The target is a DUF6292 domain-containing protein from Pseudonocardiaceae.

Target sequence: MEHPEPDARTLERGLAEYVRAVAAAVGVPVESTTVEISDTATAYLGLPRRWLDRPDHDVMLVWSEQRGWSLAVETDPADDPVVIARQGGGDLVPPPGTVARFVADAVAGHHTGQESAGPAPLGTRRSLADRLEPYLHHSQ

Starting binder sequence: SEEEFIEKHKDLFERLIEKFEEYKEKLKEKGIEFNNILFLRVLRSAFREVLPSVGNKEEDFKEIQAVFFRVLRKEYR

This is the structural model for those sequences.
């Protein structure tokens, strides 16, 4: 049986639908989200400032296929972000509710990093595509 | 309508676009490629610098932000 390389458009659509589900679970408008498929698959969700009880800083939720989900302080766009917490559950593509719980815990002050060990990378784009397949809808 | 809303707040939207372009030029000067994620990060940074972060006008600012994001998202892919 052949295992063809996943189409970049299909992978992007699957990731976008997954991120849309995460956005709904976290309470972020979809307009504040995006995904990027390049050498690395990544995603971004912009969170309201008051999530950290720190009025001088915005917060963002970021995902990459290499590191999974992280909550970070929104720094100058030209600088690296400052990571607050990493989702440490061993699943690179956890259910949206699990991500929402991670964000809620991190915002509530459980930002010690005690579960900061990142999930294992999936190793291939095919494995990522398989994990994202449940989030794909029919074409119309 | 969205056009009427933009016209009502024209000075504010012009300041937001101006700040957005400043960030975009900063990234270009540093040789950083503009992508989907940086687009949103720049939009949020422009919004933060132009509009107050708190106050009894928070609902108005949310609507302005939503319109600003939507308009500029159409202009940049």

All the structures and binding outcomes here were computed, and none was measured.

The first step was K26R, in helix 1 of the binder, where Lys26 formed a salt bridge with the target's Asp76. Carrying it, the binder was predicted to be about as strong as the starting design, which remained the reference. Arginine kept the bridge, so either positive side chain seemed to serve.

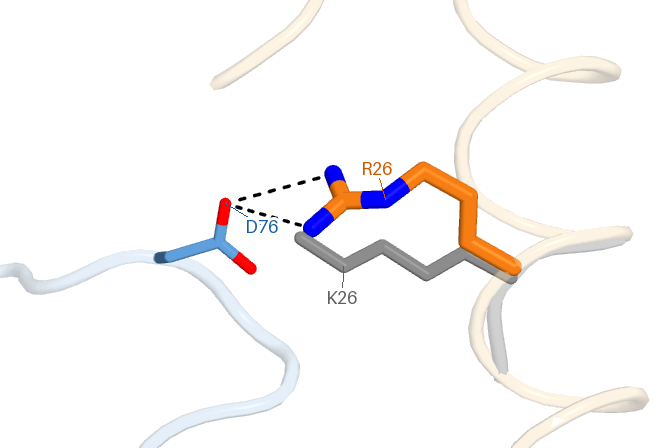
K26R beside target Asp76, with the old side chain gray, the new one orange and target residues blue. Only one of the repeated predictions is pictured each time, with dashes for its possible hydrogen bonds; the discussion ignores those that don't recur across predictions.

Next came R48L in helix 2. Arg48 lay against the target's Asp58 and its like-charged Arg49. The swap left the modelled hold much as it was and was not kept. Leucine still touched Asp58, and any relief from repulsion may have been offset by losing a positive charge near that aspartate.

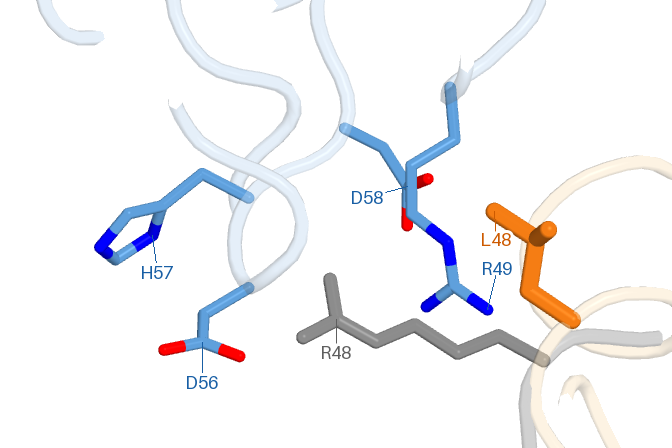
R48L with target Arg49, Asp56 and Asp58.

R41E reversed a charge in helix 2. Arg41 rested on the target's Tyr44, Met60 and Pro77, hydrogen-bonded to Thr75 and formed a salt bridge with Glu74. In silico, this looked like a major downgrade. No reliable complex emerged, probably because glutamate would face Glu74 with a repelling charge.

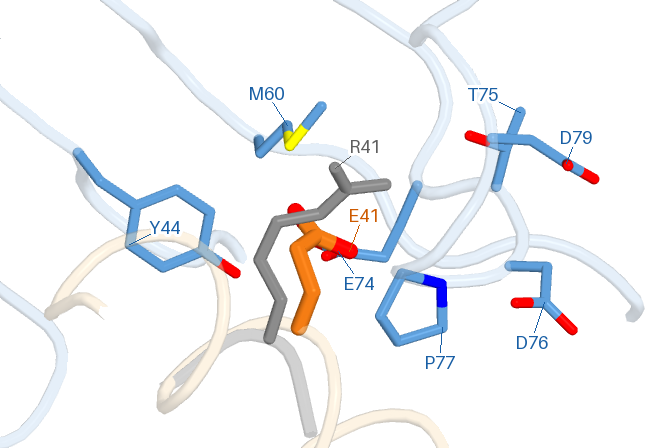
R41E laid onto the reference pose, near target Tyr44, Met60 and Glu74.

R77L changed the binder's last residue, which had no consistent contact with the target. Grafting it on improved the predicted grip, making this the new reference. Leucine made no lasting contact either. Elsewhere, binder Arg41 settled against target Glu74 and binder Arg70 paired with target Glu31, but the contacts do not explain how a distant swap helped.

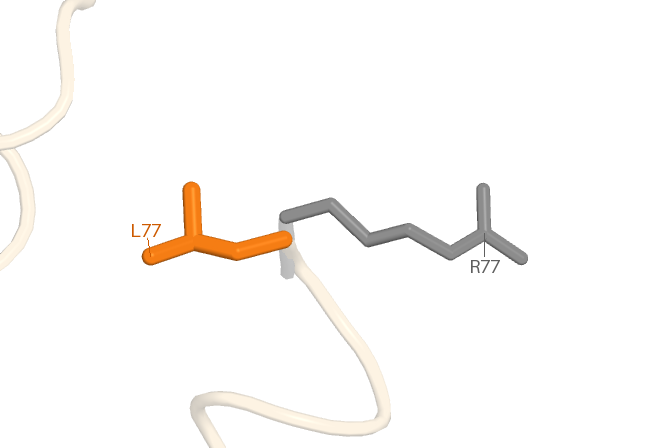
R77L, with no target residue close enough to draw.

L40M altered a helix 2 leucine nestled against the target's Ser32, Thr33, Thr34 and Tyr44. When it was introduced, predicted binding declined sharply. The model found no convincing placement, suggesting that the longer, more flexible methionine fitted poorly in this version of the binder.

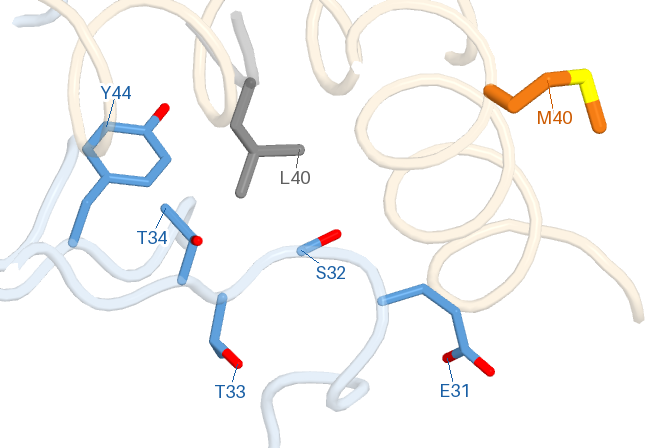
L40M overlaid on the reference pose, near target Ser32, Thr33, Thr34 and Tyr44.

L38R replaced another helix 2 leucine, this one touching the target's Pro77. The computed effect on binding was a large loss. The binder no longer docked with any certainty, perhaps because a charged side chain was a poor partner for the nonpolar proline ring.

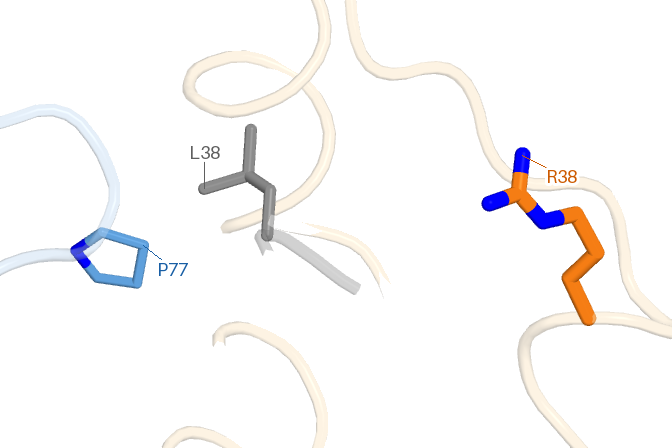
L38R laid onto the reference pose, beside target Pro77.

The next step combined L27S, L40F and R41M. Leu27, in helix 1, touched the target's Ala78, Leu40 lay against the Ser32 to Thr34 stretch and Tyr44, and Arg41 bound Glu74 and Thr75. With all three, the binder was expected to be far weaker. No dependable pose remained. Lost nonpolar contact, added bulk and a missing salt bridge were all plausible causes, but could not be separated.

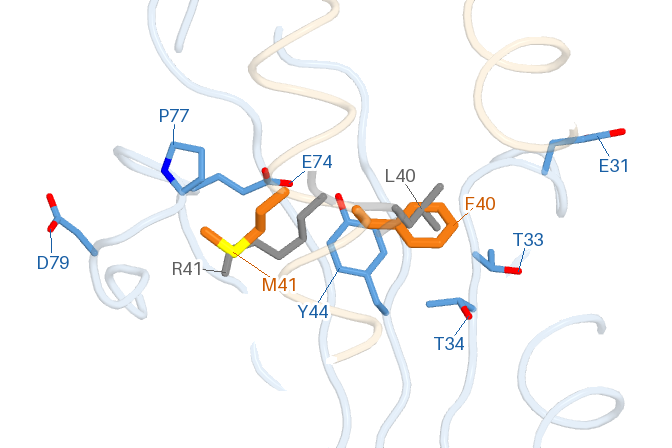
R41M and L40F with target Thr33, Thr34, Tyr44 and Glu74.

A66T enlarged a helix 3 alanine that only grazed the target's Glu31. It left the modelled hold tighter and joined the reference. Threonine rested against Glu31, while binder Arg73 gained contact with that residue and a hydrogen bond to its backbone. The extra bulk probably filled a small gap beside this target loop.

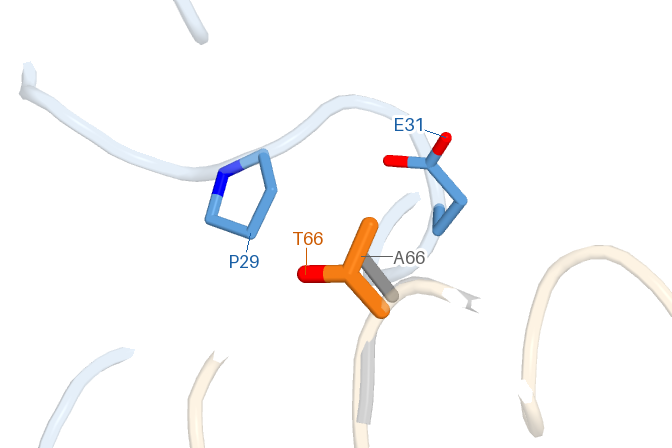
A66T with target Pro29 and Glu31.

L40M was then tried with Thr66 in place, again replacing the leucine beside the target's Thr34 and Tyr44. The calculation once more pointed to a severe downgrade. The pose was uncertain, so Thr66 had apparently done nothing to accommodate methionine.

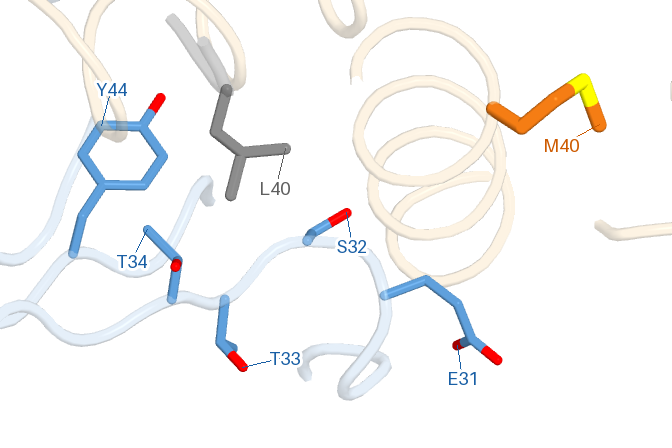
L40M overlaid on the updated reference pose, near target Ser32, Thr33, Thr34 and Tyr44.

N36S shortened a helix 2 asparagine that hydrogen-bonded to the backbone of target Val35 and, through its own backbone, to target Glu36. Adding it greatly loosened the predicted grip. No trustworthy complex formed, and serine was probably too short to reach the strand as the amide had.

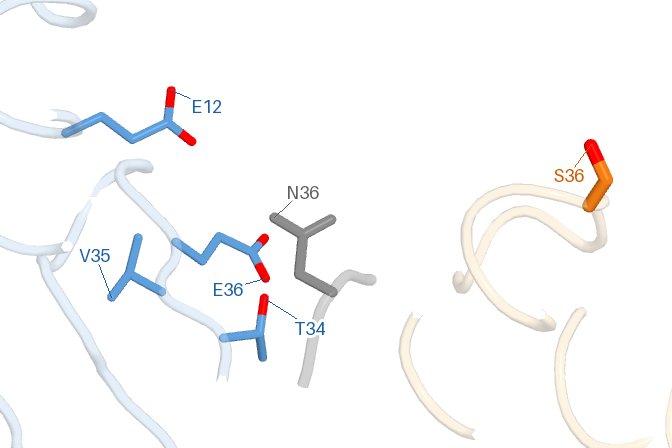
N36S laid onto the reference pose, near target Thr34, Val35 and Glu36.

R41K, E58Q and R70P came together. Arg41 bound the target's Glu74 and Thr75, while in helix 3, Glu58 sat near the target's like-charged Asp58 and Arg70 paired with its Glu31. With these introduced, predicted binding declined. Lys41 kept the nonpolar contacts but lost the salt bridge and hydrogen bonds, and neither Gln58 nor Pro70 engaged the target steadily. Proline may also have disturbed the helix, so no single swap could be blamed.

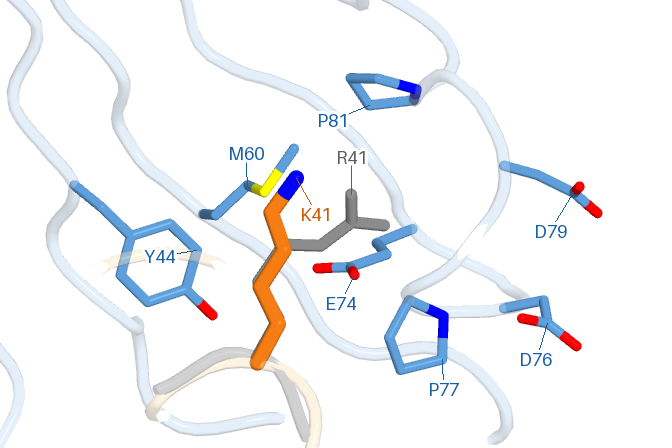
R41K with target Tyr44, Met60, Glu74 and Pro77.

Another step joined E33P, L40M and R73K. Loop residue Glu33 had no steady target contact, Leu40 lay against the target's Ser32 to Thr34 stretch and Tyr44, and Arg73, in helix 3, hydrogen-bonded to the backbone of target Glu31 and Thr33. The computed effect was better binding, and all three entered the reference.

Pro33 made no steady contact, and Met40 touched target Ser32, Thr34 and Tyr44. Lys73 added a hydrogen bond to the backbone of target Val30, and binder Asn36 gained one to target Thr34. A stiffer loop or the new lysine may have helped accommodate methionine, which had fared so badly alone, but no swap could take individual credit.

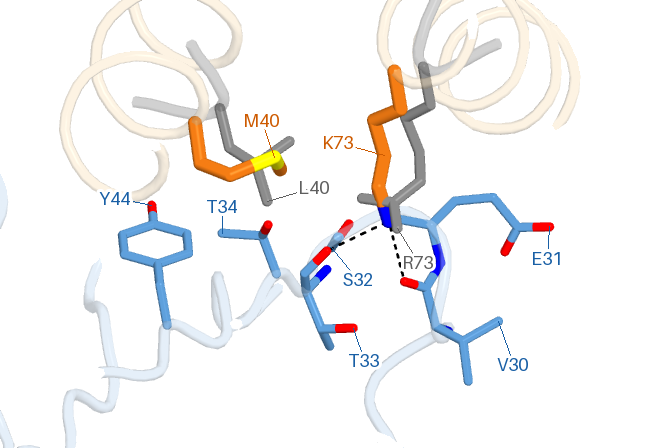
L40M and R73K with target Val30 through Thr34 and Tyr44.

R44W replaced a well-connected helix 2 arginine. Arg44 lay on the target's Tyr44 and Gly46, hydrogen-bonded to Tyr44 and the backbone of Leu47 and Val59, and formed salt bridges with Asp58 and Glu74. Carrying tryptophan, the binder was predicted to be much weaker. It found no reliable position, probably because a bulky, neutral ring could not reproduce that polar network.

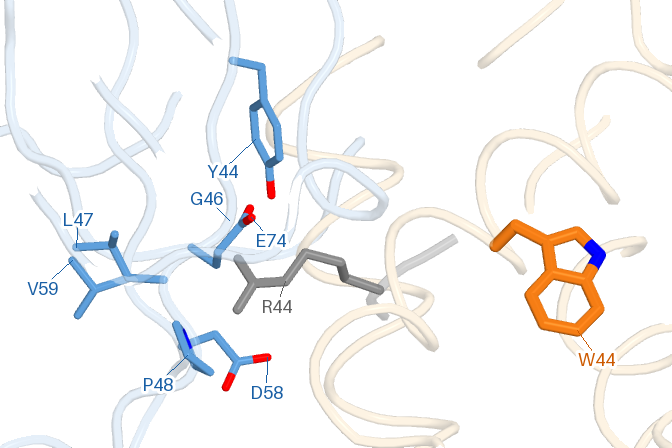
R44W overlaid on the reference pose, near target Tyr44, Leu47, Asp58 and Glu74.

Q65R changed a helix 3 glutamine that just brushed the target's Ser32. It left the modelled hold far looser. The complex became uncertain, which so faint a contact does not explain, though added length or positive charge may have been unwelcome.

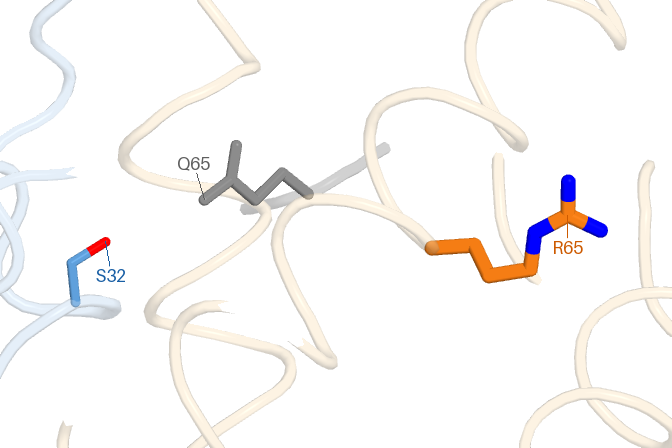
Q65R laid onto the reference pose, beside target Ser32.

Q65E put a negative charge at the same spot by target Ser32. In silico it looked like an upgrade, and it became the reference. Glutamate had no stable target contact, while binder Arg41 lost its bonds to target Thr75 and binder Arg44 its salt bridge to target Asp58. The contacts did not account for the gain, although both swaps at this position fit a preference for negative charge over positive.

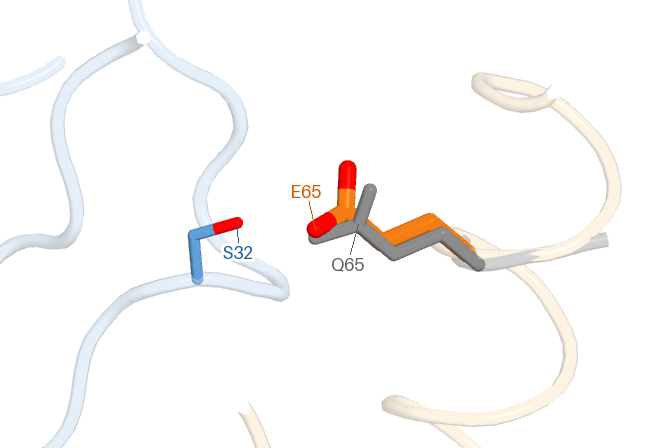
Q65E beside target Ser32.

R70K replaced the arginine that leaned on the target's Glu31 and formed a salt bridge with it. Grafting it on left the predicted grip about the same, so Arg70 stayed. Lysine kept the contact without the bridge, suggesting that the bridge contributed little.

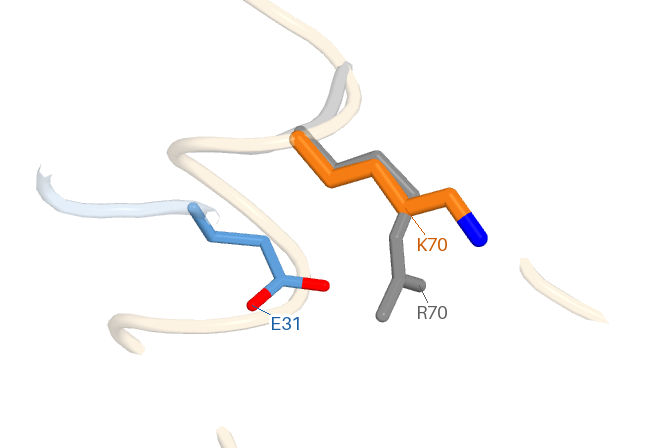
R70K beside target Glu31.

R44L removed the arginine that still hydrogen-bonded to the target's Tyr44 and the backbone of Leu47 and Val59. When it was introduced, computed binding fell steeply. As with tryptophan, no credible pose emerged. Since both large and compact hydrophobic residues fared badly, the site probably needed arginine's reach and hydrogen bonding.

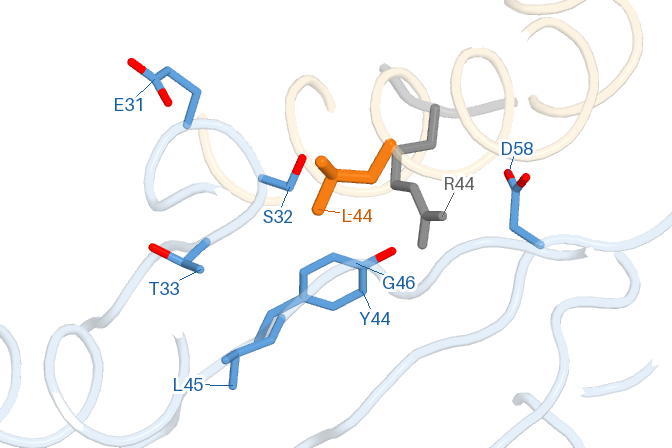
R44L overlaid on the reference pose, near target Tyr44, Gly46 and Asp58.

K73Q neutralized the lysine that touched target Glu31 and bonded to the backbone of Val30, Glu31 and Thr33. The predicted effect was weaker binding, and the swap was dropped. Glutamine kept the bonds to Glu31 and Thr33 but lost the Val30 bond and the close fit against Glu31. A longer, charged side chain likely suited those backbone carbonyls better.

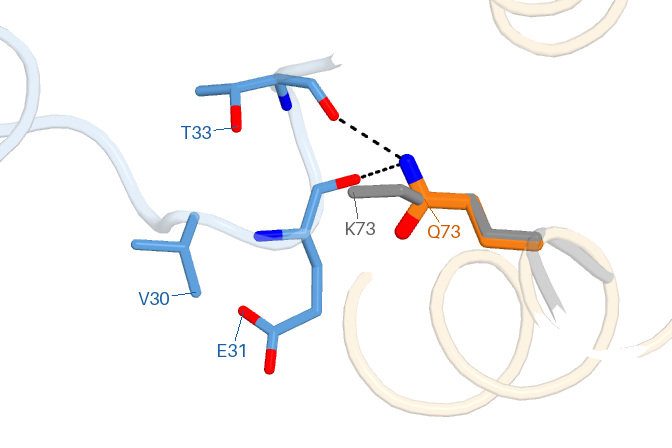
K73Q with target Val30, Glu31 and Thr33.

The best design overall carried E33P, L40M, Q65E, A66T, R73K and R77L. It was predicted to bind far better than the start, with a confidently modelled interface.

Final binder sequence: SEEEFIEKHKDLFERLIEKFEEYKEKLKEKGIPFNNILFMRVLRSAFREVLPSVGNKEEDFKEIETVFFRVLKKEYL

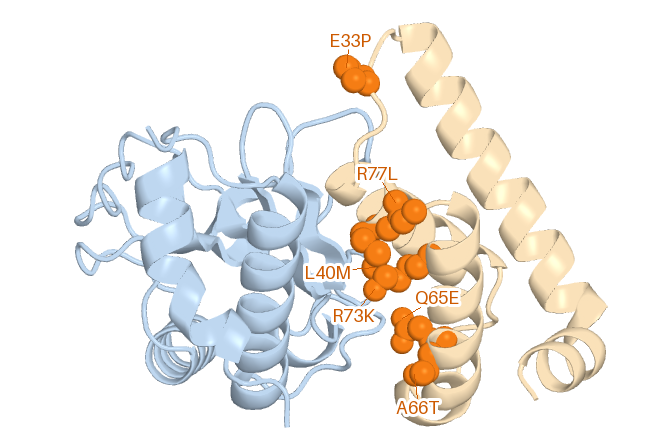
The final complex, with the target pale blue, the binder pale orange and side chains that differ from the start as orange spheres.

The predictions favor an interface carried by the binder's helix 2, with arginine at position 41 facing the target's Glu74 and at position 44 bonding to its Tyr44 and nearby backbone. They favor asparagine at 36 against the target's strand and leucine at 38 against its Pro77. Position 40 suits leucine, with methionine succeeding only alongside Pro33 and Lys73. In helix 3, threonine at 66 and lysine at 73 suit the target's Glu31 loop, while Glu65 and the terminal Leu77 help for reasons the contacts leave open. Positions 26, 48 and 70 appear more forgiving.

The predictions argue against a negative charge at binder position 41, hydrophobic replacements at 44, a shortened side chain at 36, arginine at 38 or 65, and loss of the positive charge at 73.